# Nanobody replacements at the surface of UPF0235 protein B7Y25_06790

Target, UPF0235 protein B7Y25_06790 from Pseudomonadota: MTASFSSLFKKTTKGVTLRLKVSPRSRVSKITAIQDDEAPSTLDLFQEKILKVSLKEPPEKGRANAALLKLLSRTWKIPKTDLHLLTGETSSLKVLLIKGDPEDLQKTLEKWLAETSL

Starting nanobody: QVQLQESGGGLVQAGGSLRLSCAASGSSDLIDRAGWYRQAPGKQRELVAVINQYGTKYADSVKGRFTISRDNAKNTVYLQMDSLRPEDTAVYYCNARLEFNGFHRYWGQGTQVTVSS

The two are predicted to dock like this:
């Protein structure tokens, strides 16, 4: 297991959020890595991670965003209607909300982390 | 407009106590991560304590003397400072991130803490 739930995901009053870095126009659509999203800082003791995702689709007309949600929905087996981009609609750096009960979502996402090779 | 409002600073004798408060206003979103930082004259701003939903962390220089806590009902973060020393003299700043706002961090204006010997 390469990352803990708390390093990548954050429970909130509406579900779980995470930060994403998206690379459109790639050879393959997949989750590519879990990595530190910031250089080390003397102002911050908590080191948070970001989920990196490559997508074949181009960014124009929301095509990459639509492909992103489809990929994540299939990966986590969570309905696409429960996945919401909160910020970064036009940016490679995005915040995603996964709507639902945070404790149920934590169990689902921990199982995914345990099974993934990222 | 989200604002962090700090209070509780002042002048205190060595060995005394102060409690700093940092209240978030301008949003109904809860603080999900916050920290206290300090800057003494001529020095770089340094981290004192941080809190998120999973725990707390402290700078070595304040462990056992300072306690960070939060009250979600008031959307407020506290720094209880006990056994104060002259070297704790600094401007103390609150920094916070709110739920659903994963890339933006807010800063308070700073509150002066002066510890006399």
């Amino acid at each position: 297991m390469t990352a803990s739930f708390s390093s990548l995901f954050k429970k909130t009053t509406k579900g779980v959020t995470l930060r994403l870095k998206v690379s459109p126009r790639s050879r393959v659509s997949k989750i590519t890595a879990i990595q530190d999203d910031e250089a080390p800082s003397t102002l911050d003791l908590f080191q948070e991670k970001i989920l990196k995702v490559s997508l074949k689709e181009p960014p124009e007309k929301g095509r990459a965003n639509a492909a992103l949600l489809k990929l994540l929905s299939r990966t986590w087996k969570i309905p696409k209607t429960d996945l919401h981009l909160l910020t970064g609609e036009t940016s490679s750096l995005k915040v995603l909300l996964i709507k639902g009960d945070p404790e149920d979502l934590q169990k689902t996402l921990e199982k995914w982390l345990a099974e993934t090779s990222l | 407009q989200v604002q962090l409002q700090e209070s509780g600073g002042g002048l205190v004798q060595a060995g005394g106590s102060l409690r700093l408060s940092c209240a978030a206003s301008g949003s109904s979103d809860l603080i999900d991560r916050a920290g206290w930082y300090r800057q003494a004259p001529g020095k770089q701003r340094e981290l004192v304590a941080v809190i998120n939903q999973y725990g707390t962390k402290y700078a070595d220089s304040v462990k056992g003397r300072f306690t960070i806590s939060r009250d979600n009902a008031k959307n407020t973060v506290y720094l209880q400072m006990d056994s104060l020393r002259p070297e704790d003299t600094a401007v103390y700043y609150c920094n916070a991130r709110l739920e659903f706002n994963g890339f933006h961090r807010y800063w308070g204006q700073g509150t002066q803490v002066t510890v006399s010997s």

The site comprises helical Ser6, loops spanning Lys10 to Lys14 and Ser41 to Phe46, and a strand face including Arg19, Glu48, Leu86 and Val95. Numbering is sequential along each chain, not by an antibody scheme. Replacements are always in the binder; three-letter names denote target residues unless marked as the binder's.

All structures and binding outcomes are computed, and none has been measured. Each design is built on and compared with the baseline, the best design so far.

## CDR3 and the strand face

The first design changes phenylalanine 103, which rests against Arg19, Leu93, Lys94 and Val95, to glutamate. The predicted result is a setback. No reliable binding pose emerges, suggesting that this patch needs nonpolar contact despite its positive charges.

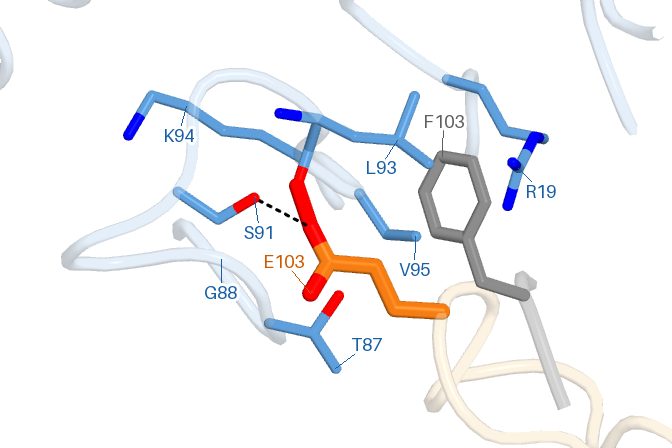
Phenylalanine 103 to glutamate near Arg19, Leu93 and Val95, with the old side chain gray, the new one orange and target residues blue. The close-ups each come from a single predicted structure, whose polar contacts are dashed; the text counts only contacts that most of the models share.

The next replacement is histidine 104 to tyrosine, at a position without stable target contact. Here, predicted binding stays about where it was. Tyrosine also finds no partner, and the baseline stands.

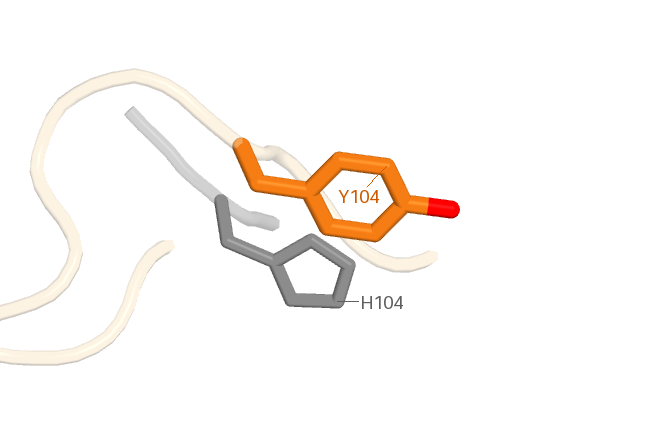
Histidine 104 to tyrosine, with no target residue close enough to draw.

Phenylalanines 100 and 103 both change to leucine; the former lies against Thr12, Lys14, Thr17 and Leu86. Under these replacements, predicted affinity moves downward. The pose becomes uncertain, perhaps because leucine covers less surface than a ring, though neither position is isolated.

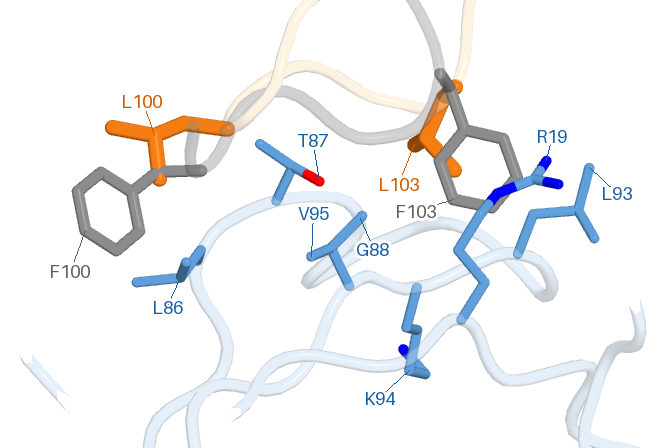
Phenylalanines 100 and 103 to leucine near Arg19, Leu86 and Val95.

## Charged positions across the interface

Arginine 105, which forms a salt bridge with Asp44, changes to aspartate. The reversal has no appreciable predicted effect and is not kept. Aspartate grazes Thr42 and Leu43, while the binder's Tyr37 shifts its backbone hydrogen bond from Leu43 to Thr42. The bridge appears dispensable.

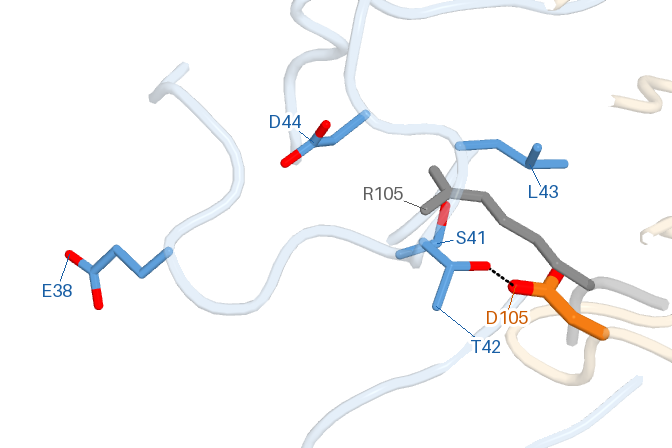
Arginine 105 to aspartate near Thr42, Leu43 and Asp44.

One design combines aspartate 32 to leucine, lysine 57 to serine, arginine 97 to tryptophan and glycine 102 to glutamate. The original residues bond to Lys10, the Leu45 backbone, Glu48 and Arg19, respectively. In this variant, the modelled interaction is weakened. No dependable pose remains, and the loss cannot be assigned to one replacement.

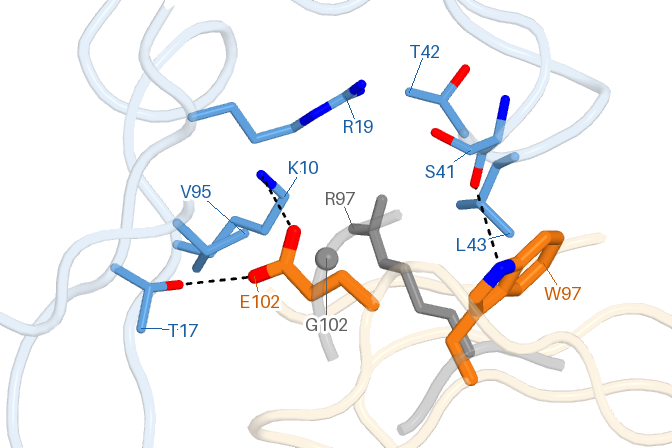
Glycine 102 to glutamate and arginine 97 to tryptophan near Lys10, Arg19 and Leu43.

In CDR1, arginine 33 to aspartate replaces a side chain that pairs with Asp44 and touches Phe46. On this prediction, binding would be stronger, and the design becomes the baseline. Aspartate forms a salt bridge with Lys10 and contacts Leu43, which apparently outweighs its proximity to negatively charged Glu48.

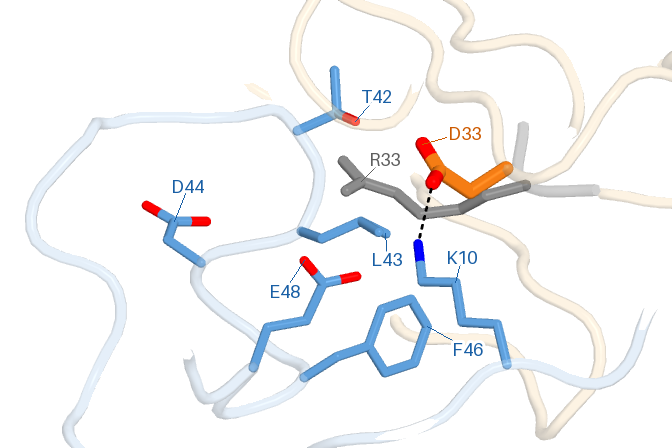
Arginine 33 to aspartate near Lys10, Asp44 and Glu48.

## CDR2 and neighboring positions

The next design carries glycine 35 to asparagine, asparagine 52 to proline, tyrosine 54 to glutamine and arginine 105 to lysine. Beforehand, position 35 has no steady partner, 52 touches Phe46, 54 contacts Ser6 and hydrogen-bonds to the Phe9 backbone, and 105 grazes Ser41 through Leu43. Together they amount to a predicted setback. Proline retains Phe46 and lysine meets Ser41, but glutamine only brushes Lys11; the lost tyrosine contacts are one possible cause.

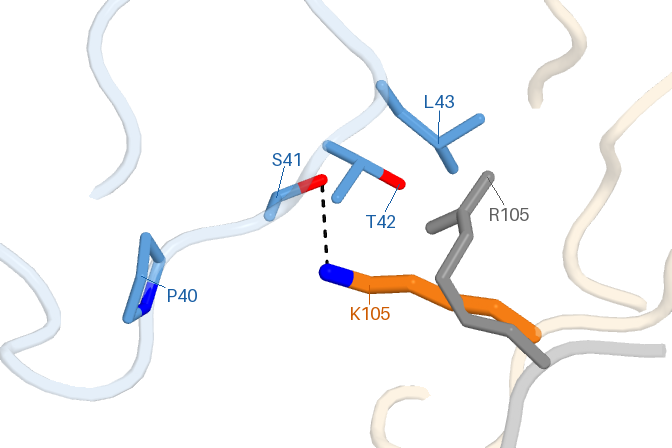
Arginine 105 to lysine near Ser41, Thr42 and Leu43.

Arginine 97, bridged to Glu48 but near the like charges of Lys10 and Arg19, changes to glycine. Predicted binding gets much worse. The model finds no convincing pose, suggesting that this side chain anchors the interface despite its positive neighbors.

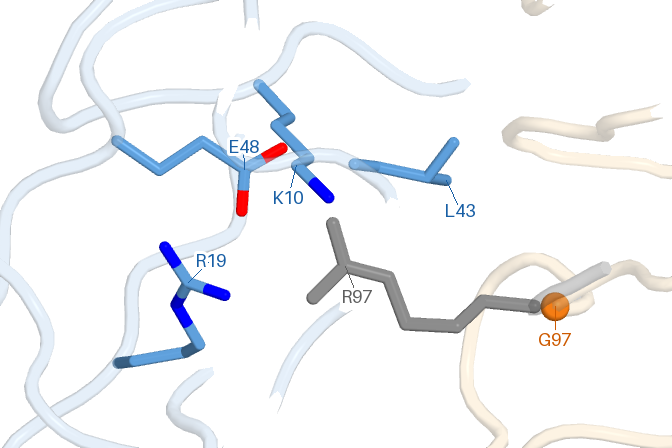
Arginine 97 to glycine near Lys10, Arg19 and Glu48.

Valine 50 to arginine accompanies tyrosine 54 to tryptophan. The valine sits against Leu43, Leu45 and Phe46, and the tyrosine against Ser6 and Phe9. Under this pair, computed affinity falls sharply and the pose is unresolved. A bulky charge in the hydrophobic cluster is a plausible cause, but tryptophan may contribute.

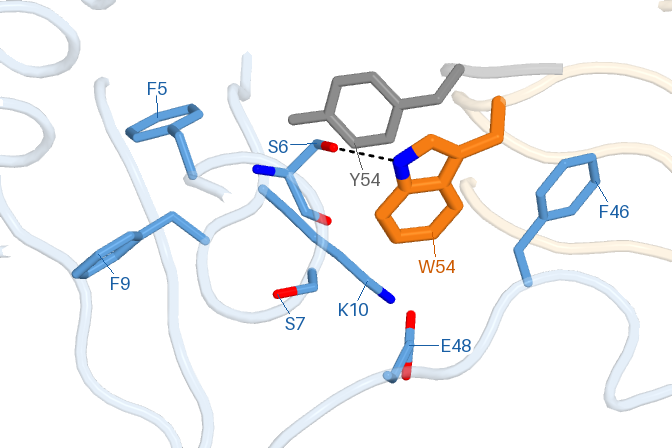
Tyrosine 54 to tryptophan near Ser6, Phe9 and Lys10.

Glycine 55, in marginal contact with Phe46, changes to leucine. The replacement is predicted to have essentially no effect. Leucine packs against Phe46 without evident benefit and is not retained.

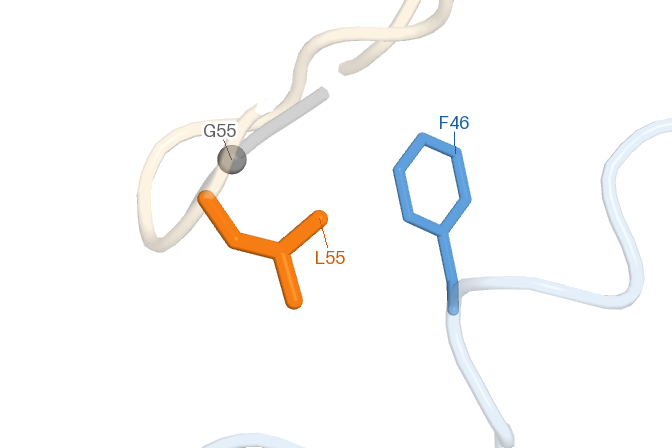
Glycine 55 to leucine beside Phe46.

## The tip and base of CDR3

Phenylalanine 100 to tyrosine is paired with arginine 105 to histidine. The ring contacts Thr12, Lys14, Thr17 and Leu86, while the arginine skims Ser41 through Leu43. In this variant, the modelled interaction is strengthened, and both replacements enter the baseline.

Tyrosine keeps the packing and adds a hydrogen bond to Thr12. Histidine contacts Ser41 and Leu43 and hydrogen-bonds to Thr42, which also gains contacts with the binder's Asn95 and Trp107. Either replacement could account for the gain.

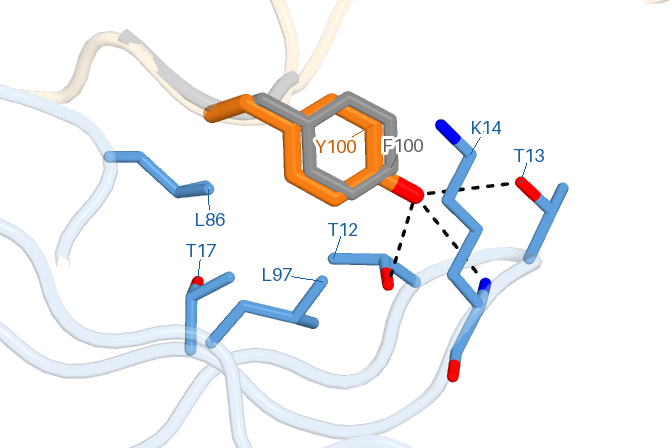
Phenylalanine 100 to tyrosine near Thr12, Lys14 and Leu86.

Glycine 102, now only lightly touching Arg19 and Val95, changes to leucine. The prediction is for stronger binding, and the leucine is carried forward. It packs against Lys10, Arg19 and Val95, probably filling space beside the valine and the aliphatic stems of the two basic residues.

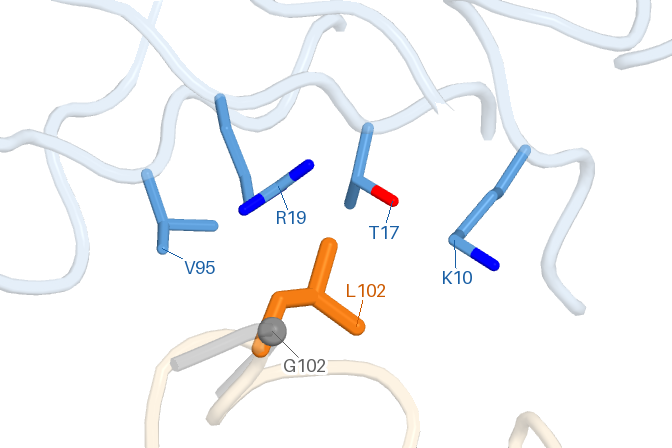
Glycine 102 to leucine near Lys10, Arg19 and Val95.

Histidine 105, now resting on Ser41, reverts to arginine. The change is predicted to be neutral, so histidine stays. Arginine contacts Leu43, and the binder's Asp33 loses its bridge to Lys10. This tolerance hints that tyrosine 100 supplied the earlier paired gain.

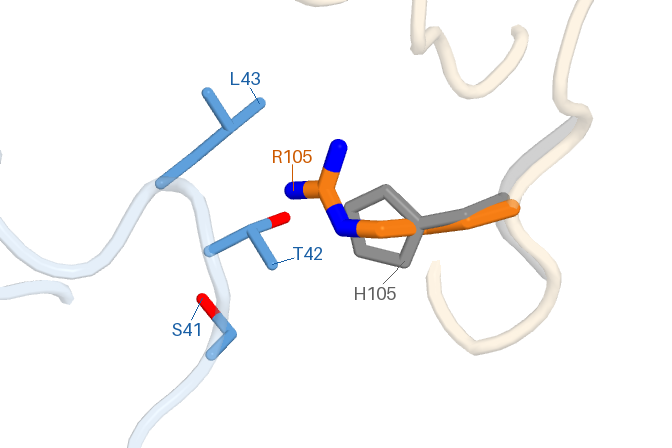
Histidine 105 to arginine near Ser41, Thr42 and Leu43.

## Around the Ser41 to Phe46 loop

Asparagine 52, which lies against Phe46, changes to arginine. With this replacement, predicted binding gets worse. The Phe46 contact persists, but the binder's Tyr54 loses its hydrogen bond to Phe9, so the longer side chain may displace CDR2.

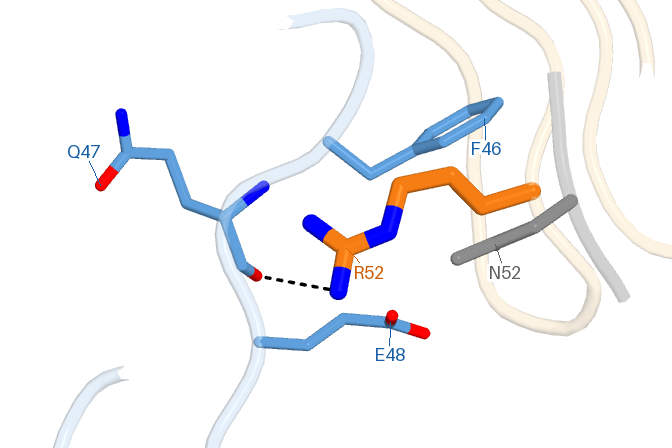
Asparagine 52 to arginine near Phe46, Gln47 and Glu48.

Alanine 34 to arginine alters a position with no consistent target contact. Predicted affinity moves steeply downward. Arginine gains no partner, while the binder's Asp33, Asn95 and Tyr100 lose contacts with Leu43, Thr42 and Thr12, respectively. The effect seems indirect, perhaps from crowding within the nanobody.

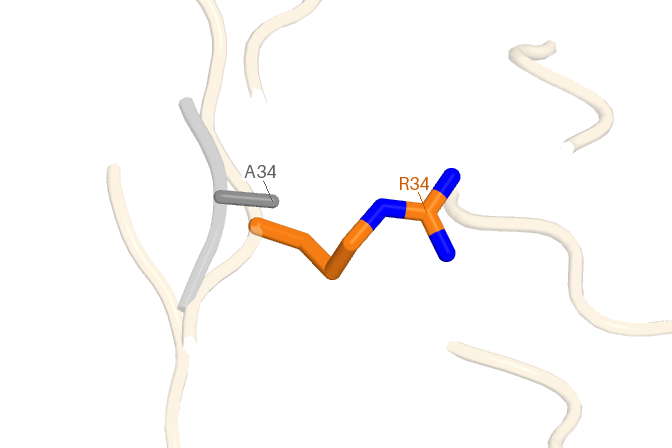
Alanine 34 to arginine, with no target residue within drawing range.

Another design combines alanine 34 to serine, tyrosine 54 to aspartate, histidine 104 to tyrosine and histidine 105 to arginine. Positions 34 and 104 lack steady partners, 54 engages Ser6 and Phe9, and 105 touches Ser41. The combination is predicted to be favorable and becomes the baseline.

Aspartate hydrogen-bonds to Ser6, and arginine to the Ser41 backbone; serine and tyrosine brush Leu43 and Ser41, respectively. The binder's Tyr37 exchanges Thr42 for a hydrogen bond to Asp44. The replacements at 104 and 105 were each neutral alone, but no single cause is established.

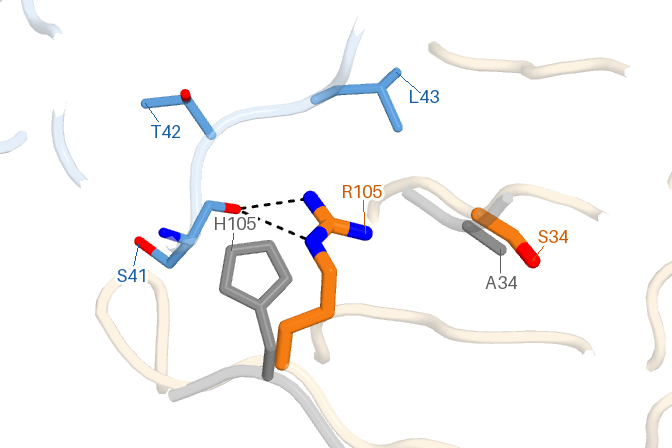
Histidine 105 to arginine and alanine 34 to serine near Ser41, Thr42 and Leu43.

Serine 34 to phenylalanine accompanies lysine 57 to methionine. The serine grazes Leu43, while the lysine contacts Leu45 and Phe46 and hydrogen-bonds to the Leu45 backbone. The modelled interaction is greatly weakened. Methionine keeps the packing without the bond, phenylalanine finds no partner, and the binder's Tyr37 and Leu47 release Asp44. Bulk at 34 is again suspect, although the lost bond may also matter.

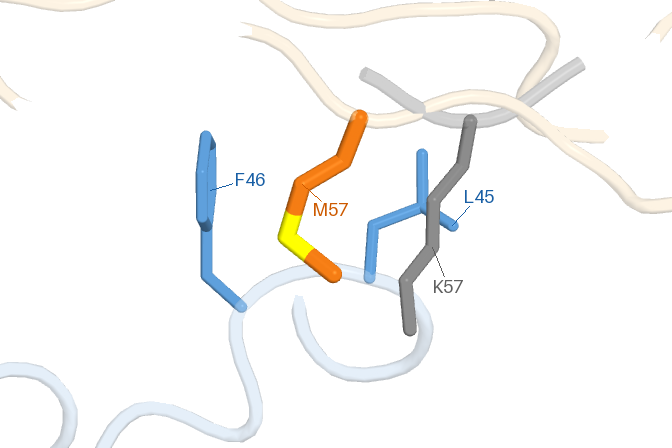
Lysine 57 to methionine near Leu45 and Phe46.

Aspartate 33, bridged to Lys10 and touching Leu43 near Glu48, changes to leucine. On this prediction, binding would be weaker. Leucine reaches Phe46, but the binder's positions 32 and 33 both lose their bridges to Lys10, suggesting that charge pairing matters more here than hydrophobic contact.

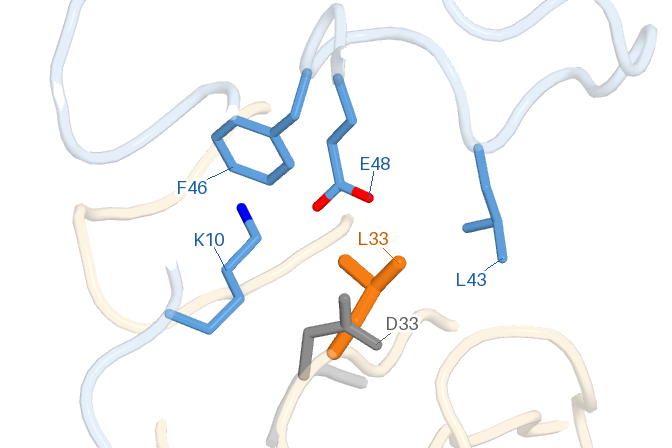
Aspartate 33 to leucine near Lys10, Leu43 and Phe46.

Arginine 97, now engaging Ser41 as well as Glu48, changes to tyrosine. The predicted result is a major setback. Tyrosine hydrogen-bonds to the Ser41 and Thr42 backbone but cannot form the Glu48 salt bridge. Since glycine and tryptophan also lack it, that bridge is the likely requirement.

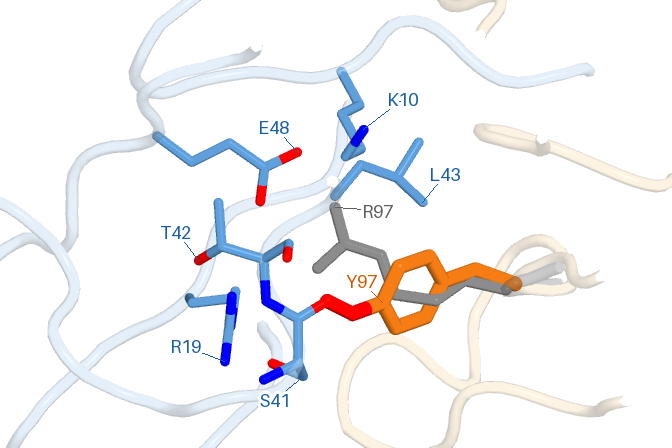
Arginine 97 to tyrosine near Ser41, Thr42 and Glu48.

## The complete interface

The best design carries binder residues Asp33, Ser34, Asp54, Tyr100, Leu102 and Tyr104, with Arg105 restored. It is predicted to bind far better than the starting nanobody, with a confidently modelled interface.

Final sequence: QVQLQESGGGLVQAGGSLRLSCAASGSSDLIDDSGWYRQAPGKQRELVAVINQDGTKYADSVKGRFTISRDNAKNTVYLQMDSLRPEDTAVYYCNARLEYNLFYRYWGQGTQVTVSS

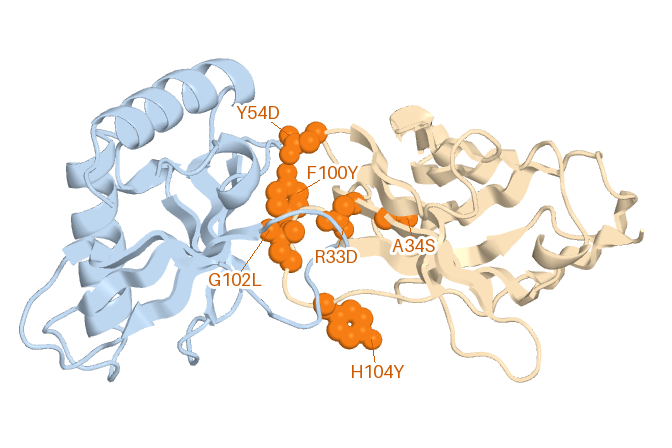
The final complex, with the target pale blue, the binder pale orange and side chains that differ from the start as orange spheres.

The predictions favor arginine at binder position 97 for Glu48, and aspartates at 32 and 33 for Lys10. On the strand face they favor aromatic rings at 100 and 103, with a hydroxyl at 100 to reach Thr12, and leucine at 102. The best design also holds Leu45 and Phe46 with valine 50 and lysine 57, and Ser6 with aspartate 54, although these positions were varied only in combinations.

Positions 55, 104 and 105 appear tolerant. The predictions argue against large side chains at 34, arginine at 52, glutamate at 103, and any replacement that gives up the salt bridges to Glu48 or to both aspartates' partner, Lys10.